# Antibody mutations against an acidic surface of SHANK2

A lone histidine, the only aromatic residue in the site, lay among five acidic side chains on this domain of SH3 and multiple ankyrin repeat domains protein 2 (SHANK2). All structures and binding effects were computed by a structure prediction model, not measured.

Target: TKPVHLWTKPDVADWLESLNWGEHKEAFMDNEIDGSHLPNLQKEDLIDLGVTRVGHRMNIERALKQLLDR

Starting antibody Fv: VH: EVQLVESGGGVVQPGGSLRLSCAASGFTVSNNRMHWVRQAPGKGLEWVSVIGALGGSTYYADSVKGRFSISRDDSKNSLYLQMNSLRTEDTALYYCAKAMANPRLGLPLPGSPMDVWGQGTTVTVSS VL: QSVLTQPPSASGTPGQRVTISCSGSSSNIGAFRVNWYQQLPGTAPKLLIYSDNKRPSGVPDRFSGSKSGTSASLAISGLQSEDEADYYCAAYDNSLRNVFGGGTKLTVL

Predicted complex (target, then binder):
């Protein structure tokens, strides 16, 4: 309903929690990641945010693609 | 021109306190991830602390946690390191440094390197 | 001891290729990207290589970086007298803190 680019930091954290990736929500919040950043996140940015396990990163990347209709 | 200038170093006895300052020009401190890194005489680099952009999350090396406090003053575009309960092993040249910007996000991330450094300010802790 | 292991010294003659190794673990170099800093005598460190193998503007292409597993390498080709400096590798770790190598003093003979 709400356009992704308008999501706040808490909205992004809630989205991660809904995917069972809540362990990563604090790093995203602490580093000011809101919806405007989501379309521009790449693999190296996820690593820099502490998503270093390949499986976690692949799942979050897939979820981002689904969220953004890619 | 992006510049960082540290100040506030000096000689202090063990158990004493000092406050280091880092004046920034050419960029806005609050929009950046800012670090303190130290170098003991004749030794290598040791990361000390970081403050994140905007919301200002702080992290510390175990060796200084509980004794040092990083902060910034957005009105003076300056970074600070309050050092309490100083020990002889804290003797070092203290650098402030700015994390490299991430052009895709407009924000630095924890993994970003330190691309701008000051010249350092010397802290000597001795009786 | 530093968390990342570098040889304490390296040397070469002008024009030669020199490599500096950096050994870490799965919790730092194995998980995160590697950066390299150059520190000329009496000066502050300068970013030389970031994200394993990228050069910031102004760093000549004779400096190159690589990473394999838990190890990284800095290569300097066409060695010049002004390359005489201390070189540090760095990476983040699983606690999102910086770790540095102990540094390598490069002497140009």
């Amino acid at each position: 309903t709400k356009p992704v680019h308008l999501w706040t930091k808490p909205d992004v954290a809630d989205w991660l929690e809904s995917l069972n990736w809540g362990e990563h929500k604090e790093a995203f919040m602490d580093n000011e990641i809101d919806g405007s950043h989501l379309p521009n996140l790449q693999k190296e940015d996820l690593i820099d945010l502490g998503v270093t396990r390949v499986g976690h990163r692949m799942n979050i990347e897939r979820a981002l693609k689904q969220l953004l209709d890619r | 021109e992006v510049q960082l200038v540290e100040s506030g170093g000096g000689v202090v006895q063990p158990g004493g306190s000092l406050r280091l300052s880092c004046a920034a020009s050419g960029f806005t401190v609050s929009n950046n991830r800012m670090h303190w890194v130290r170098q003991a005489p004749g030794k290598g680099l040791e990361w000390v602390s970081v403050i994140g952009a905007l919301g200002g999350s702080t992290y510390y090396a175990d060796s200084v946690k509980g004794r040092f406090s990083i902060s910034r003053d957005d009105s003076k575009n300056s970074l600070y390191l309050q050092m309490n309960s100083l020990r002889t092993e804290d003797t070092a040249l203290y650098y402030c440094a700015k994390a490299m910007a991430n052009p895709r996000l407009g924000l630095p991330l924890p993994g970003s390197p330190m691309d701008v450094w000051g010249q350092g300010t010397t802290v000597t802790v001795s009786s | 001891q530093s968390v990342l292991t570098q040889p304490p010294s390296a040397s070469g003659t002008p024009g030669q290729r020199v490599t500096i190794s950096c050994s870490g673990s799965s919790s730092n170099i194995g998980a995160f990207r590697v950066n390299w800093y150059q520190q000329l005598p009496g000066t502050a460190p300068k970013l030389l290589i970031y994200s394993d193998n990228k050069r910031p503007s102004g760093v000549p292409d004779r400096f190159s970086g690589s990473k394999s597993g838990t190890s990284a390498s800095l290569a300097i080709s066409g060695l010049q007298s002004e390359d005489e400096a201390d070189y540090y590798c760095a990476a983040y770790d699983n606690s999102l803190r910086n770790v540095f190598g102990g540094g390598t003093k490069l002497t140009v003979l």

Numbering is sequential along each chain. Binder residues are marked VH or VL, and unmarked residues belong to the target. Each candidate was made from the parent, the best design at that point.

## VH p.Ala53Pro and p.Ser57Thr

This CDR-H2 pair was evaluated for predicted binding, and the call was neutral, so the parent stayed. VH Pro53 only grazed Glu32, as alanine had. VH Thr57 improved on serine's faint contact, resting against Asp30 and hydrogen-bonding to its backbone, while VH Arg33 gained a bond to Asn31. These additions brought no clear benefit.

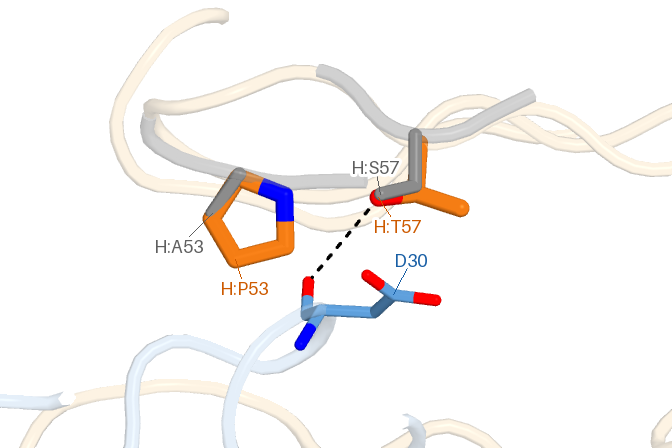
VH p.Ser57Thr and p.Ala53Pro near Asp30, with old side chains gray, new ones orange and target residues blue. Dashes in these pictures mark polar contacts in a single prediction; some don't hold up in repeat predictions, and the text doesn't count them.

## VH p.Arg33Tyr and p.Gly111Tyr

This variant was dropped for weaker predicted binding. In CDR-H1, VH Tyr33 turned a slight contact with Asn31 into a hydrogen bond. In CDR-H3, VH Tyr111 covered Asp48, Leu49 and Gly50 and bonded backbone to backbone with Asp48, which glycine had only brushed. The contacts did not explain the decline, though losing positive charge near an acidic surface may have contributed.

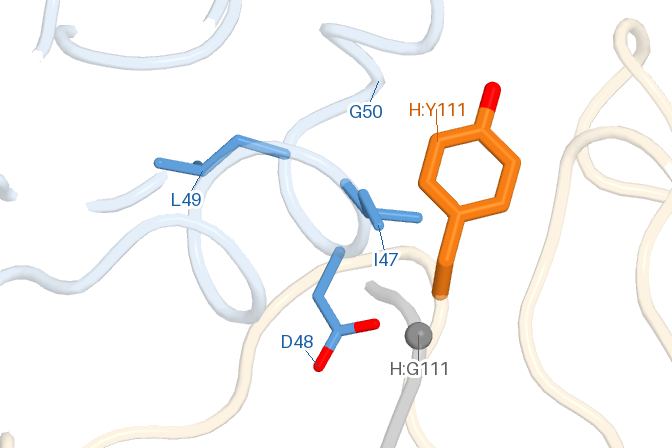
VH p.Gly111Tyr beside Asp48, Leu49 and Gly50.

## VH p.Arg33Tyr and VL p.Arg33Tyr

The model estimated that these mutations greatly diminished binding, and it could not place the antibody reliably. In the parent, VL Arg33 of CDR-L1 lay against Glu44 and formed a salt bridge with Asp48. Removing two arginines plausibly weakened electrostatic attraction.

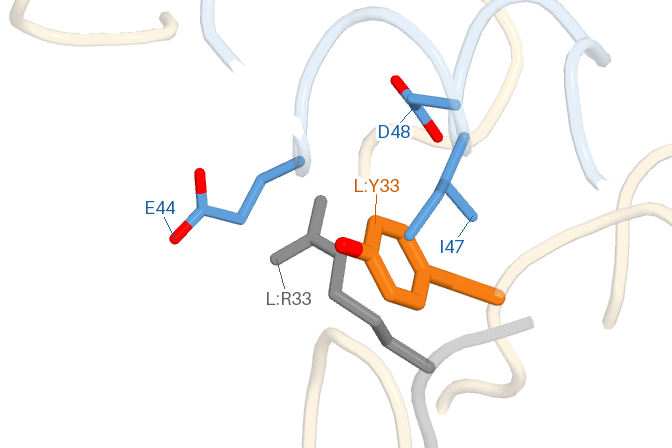
VL p.Arg33Tyr with Glu44, Ile47 and Asp48.

## VH p.Pro110Ala, VH p.Gly111Tyr and VL p.Arg33Tyr

Compared with the parent, this candidate produced far looser predicted binding, with no dependable pose. It removed the VL Arg33 salt bridge and the VH Pro110 ring that touched Asn31, while adding bulk near Asp48. No single mutation could be blamed.

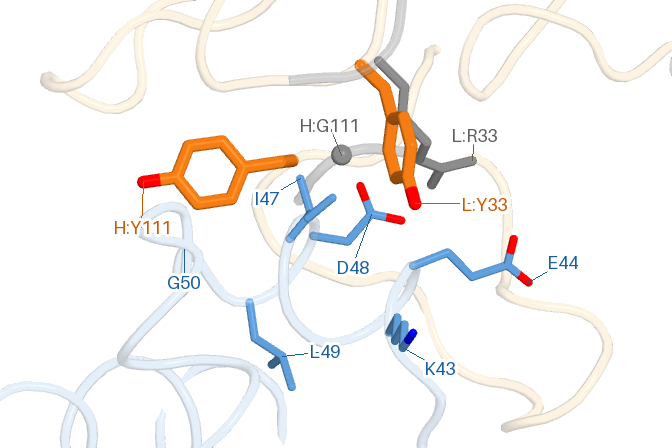
VL p.Arg33Tyr and VH p.Gly111Tyr around Glu44, Ile47, Asp48 and Leu49.

## VH p.Ser112Gly and VL p.Arg33Tyr

The predicted effect of this pair was strongly unfavorable, and the docking was uncertain. VH Ser112 had no stable target contact, making the lost VL Arg33 salt bridge the more obvious suspect, although glycine could also have loosened CDR-H3.

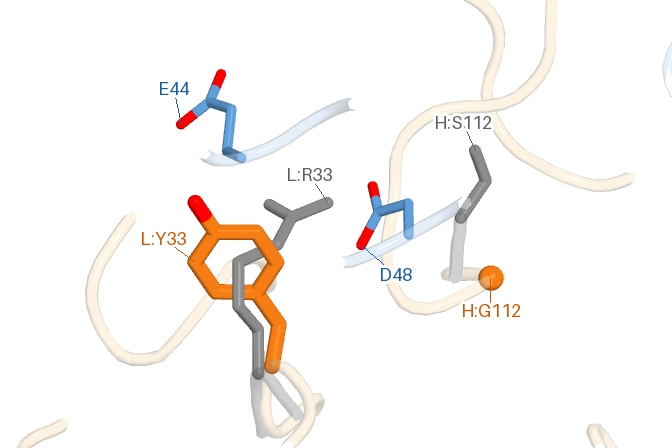
VL p.Arg33Tyr and VH p.Ser112Gly, overlaid on the parent's pose near Glu44 and Asp48.

## VH p.Gly111Ala and VL p.Arg33Gln

This variant was discarded, with binding predicted to be worse. VH Ala111 made the backbone bond to Asp48, showing that it needed no aromatic ring. Neutral VL Gln33 lay against Glu44 and Ile47 but gave up the salt bridge, which may have outweighed that gain.

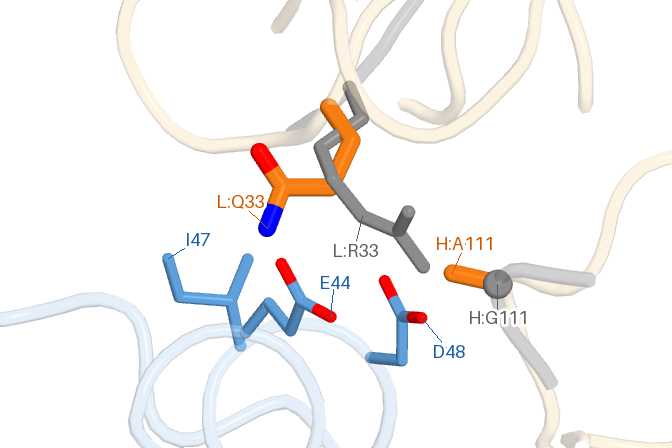
VL p.Arg33Gln and VH p.Gly111Ala with Glu44, Ile47 and Asp48.

## VH p.Leu107Asn and VL p.Leu96Thr

By the model's estimate, these mutations sharply reduced binding, leaving no trustworthy complex. VH Leu107 of CDR-H3 had leaned on Glu32, whereas VL Leu96 of CDR-L3 had no lasting target contact. Polar replacements may have cost both hydrophobic contact and loop support.

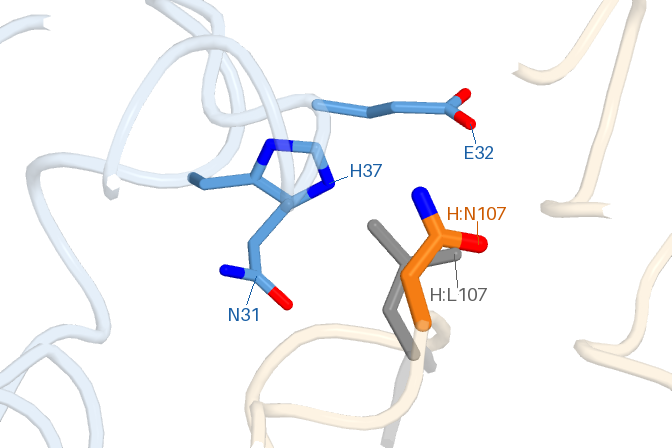
VH p.Leu107Asn near Asn31, Glu32 and His37.

## VH p.Arg104Ser, VL p.Phe32Leu and VL p.Arg33Glu

Relative to the parent, this trio gave much weaker modelled binding and an unresolved pose. VH Arg104 of CDR-H3 had formed salt bridges with Glu44 and Asp45, and VL Phe32 had rested on Thr52. Besides removing both arginines, the candidate put a probably repulsive glutamate near Glu44 and Asp48.

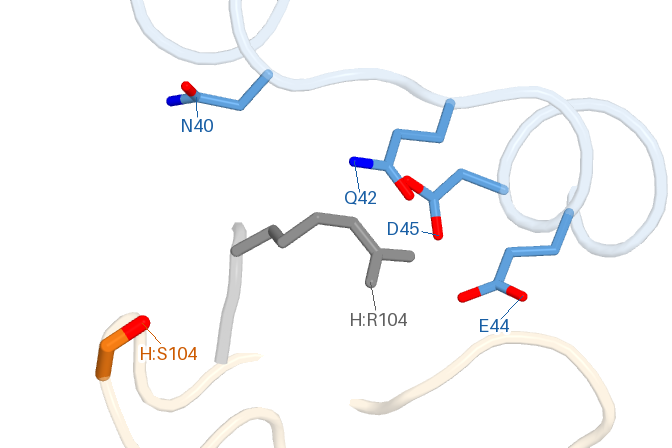
VH p.Arg104Ser, overlaid on the parent's pose beside Gln42, Glu44 and Asp45.

## VH p.Ser112Gly and VL p.Leu96Asn

The call on this pair's predicted binding was unfavorable. Neither position touched the target consistently before or after, so the contacts offered no explanation. An effect on loop shape was possible.

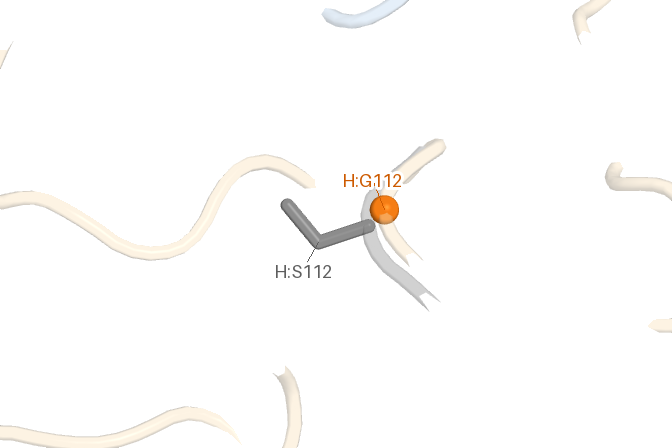
VH p.Ser112Gly, with no target residue close enough to draw.

## VH p.Leu54Lys, p.Arg104Asn and p.Gly111Tyr

This variant was a keeper, predicted to bind better, and became the parent. VH Tyr111 again covered Asp48, Leu49 and Gly50 and made its backbone bond, while VH Pro110 reached Leu49. VH Asn104 exchanged arginine's salt bridges for a hydrogen bond to Asp45. In CDR-H2, VH Lys54 largely gave up leucine's contact with Glu32, and VL Lys54 lost its salt bridge to Glu44. The broader coverage may have offset these losses, but no mutation was isolated.

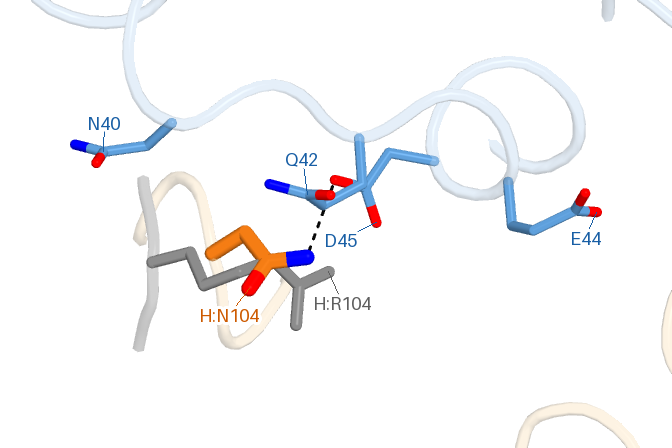
VH p.Arg104Asn with Gln42, Glu44 and Asp45.

## VH p.Ala99Ile and p.Asn104Arg

The model estimated that this pair boosted binding, and both mutations were carried forward. Where asparagine had bonded only to Asp45, the restored VH Arg104 bridged Glu44 and Asp45 and lay along Gln42. Its long, charged side chain was a likely contributor. VH Ile99, like alanine, made no regular target contact but could have helped indirectly.

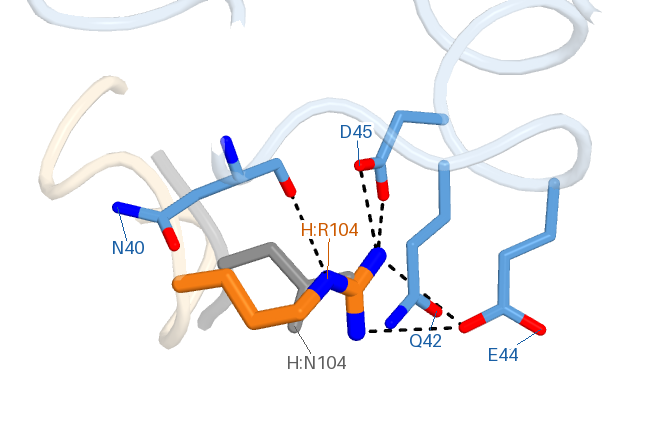
VH p.Asn104Arg beside Gln42, Glu44 and Asp45.

## VH p.Arg104Gln, p.Pro110Tyr and p.Ser112His

Against the new parent, these mutations produced far looser predicted binding. VH Tyr110 lost proline's Leu49 contact but reached Ala27 and hydrogen-bonded to Asp30, Asn31 and Asp48. VH His112 also bonded to Asp48, which serine had only skimmed. VH Gln104, however, lost both salt bridges and merely brushed Asn40 and Gln42. The new bonds apparently could not compensate.

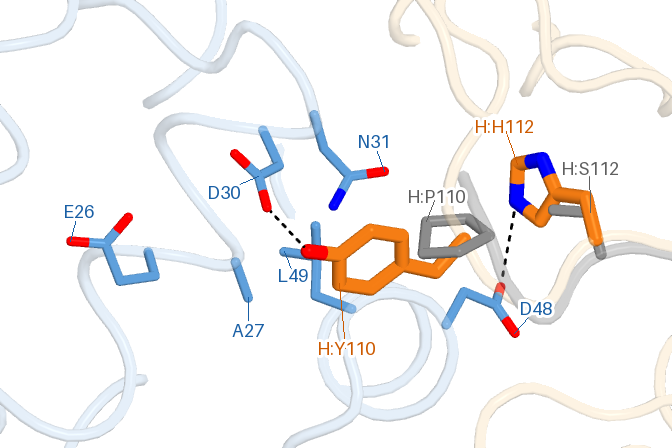
VH p.Pro110Tyr and p.Ser112His among Ala27, Asp30, Asn31 and Asp48.

## VH p.Leu109Ile and p.Ser112Asn

The predicted effect of this CDR-H3 pair was very unfavorable, and no convincing pose emerged. VH Leu109 had fitted against Asp48 and Leu49, with VH Ser112 at the fringe of Asp48. Isoleucine branches nearer the backbone and may have spoiled that fit, though asparagine could have contributed.

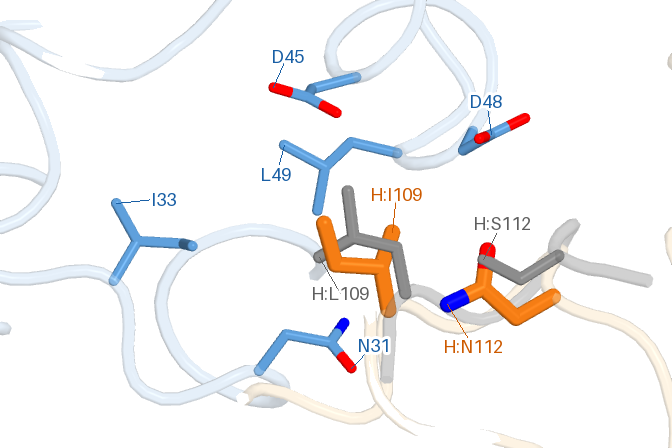
VH p.Leu109Ile and p.Ser112Asn near Asn31, Asp48 and Leu49.

## VH p.Asn102Ala and VL p.Arg33Tyr

This variant was rejected, with far worse predicted binding. VH Ala102 could not make asparagine's hydrogen bond from CDR-H3 to Asp45. VL Tyr33 kept contact with Glu44 and Ile47 but lost the salt bridge, which in this parent ran to Glu44. Two neighboring acids thus each lost a polar partner, a plausible cause.

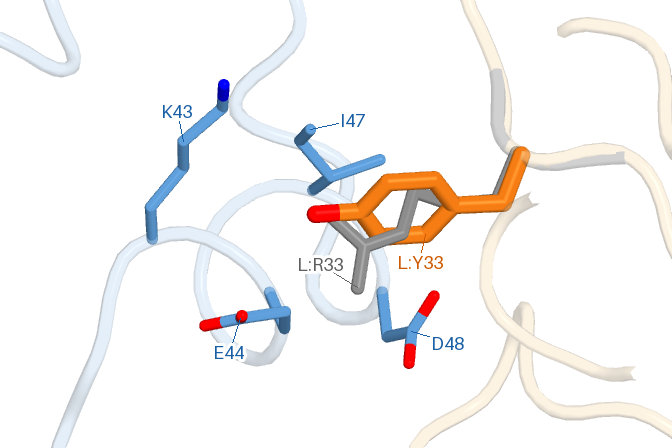
VL p.Arg33Tyr beside Glu44, Ile47 and Asp48.

## VH p.Pro110Ala and VL p.Arg33Tyr

The model estimated that this pair improved binding, and it became the parent. VH Ala110 traded proline's packing against Asn31 and Leu49 for backbone hydrogen bonds to Asn31 and Asp48, helped perhaps by the amide hydrogen that proline lacks. VL Tyr33 replaced the salt bridge with a bond to the Glu44 backbone and lay across Ile47 and Asp48. VH Arg33 also gained bonds to Asn31 and the Asp30 backbone.

Together with VH p.Gly111Tyr, the same pair had fared badly in the starting design. The difference here was VH Lys54 and VH Ile99, suggesting that the background mattered.

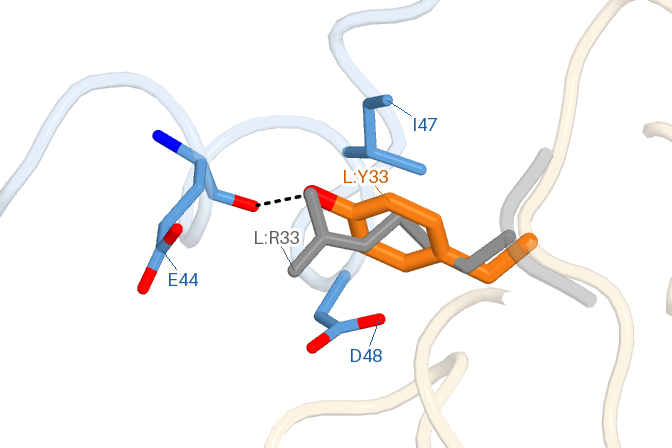
VL p.Arg33Tyr against Glu44, Ile47 and Asp48.

## VH p.Leu105Met and p.Leu107Thr

Compared with the parent, this CDR-H3 pair gave much looser predicted binding and was not retained. VH Met105 preserved leucine's contacts with His37, Asn40 and Leu41. The shorter VH Thr107 lost Glu32 and only grazed His37 and Asn31, while VH Arg33 lost its Asn31 bond. This implicated threonine without clearing methionine.

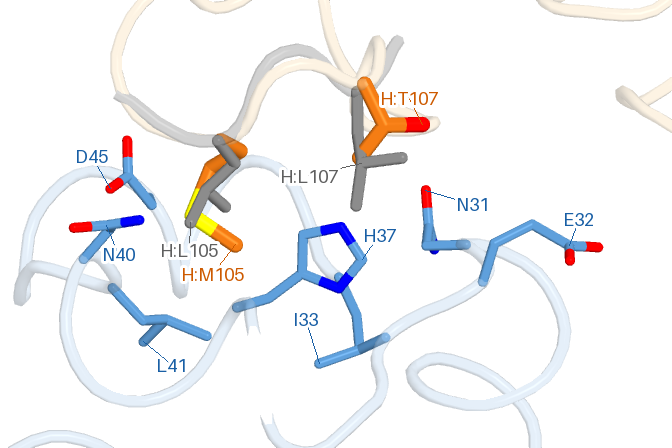
VH p.Leu105Met and p.Leu107Thr around Glu32, His37, Asn40 and Leu41.

## The final design and the target's preferences

The best design carried VH p.Leu54Lys, p.Ala99Ile, p.Pro110Ala and p.Gly111Tyr, plus VL p.Arg33Tyr. It had a confidently modelled interface and far better predicted binding than the start.

Final Fv: VH: EVQLVESGGGVVQPGGSLRLSCAASGFTVSNNRMHWVRQAPGKGLEWVSVIGAKGGSTYYADSVKGRFSISRDDSKNSLYLQMNSLRTEDTALYYCAKIMANPRLGLPLAYSPMDVWGQGTTVTVSS VL: QSVLTQPPSASGTPGQRVTISCSGSSSNIGAFYVNWYQQLPGTAPKLLIYSDNKRPSGVPDRFSGSKSGTSASLAISGLQSEDEADYYCAAYDNSLRNVFGGGTKLTVL

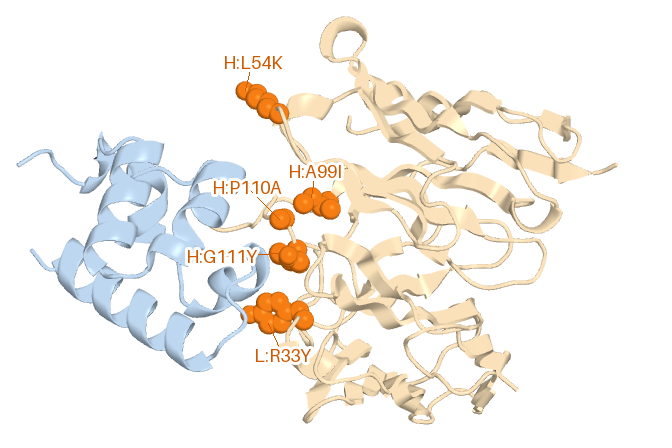
The final complex, with the target pale blue, the binder pale orange and mutated side chains as orange spheres.

The predictions favored an interface carried mainly by CDR-H3. The helical Glu44 and Asp45 suited arginine at VH 104, with asparagine at VH 102 bonding to Asp45. Leucines at VH 105, 107 and 109 covered the surface around His37, Leu41 and Leu49. Alanine at VH 110 and tyrosine at VH 111 offered backbone bonds to Asp48, and the tyrosine extended over Leu49 and Gly50. At the edges, VH Arg33 engaged Asp30 and Asn31, and VL Phe32 met Thr52.

Although every candidate combined mutations, the predictions argued against a small polar residue at VH 107, acid near Glu44 and Asp48, and removing arginines without compensation. Tyrosine at VL 33 was favored only with VH Ala110 and Tyr111 and with VH Lys54 and Ile99 already in place.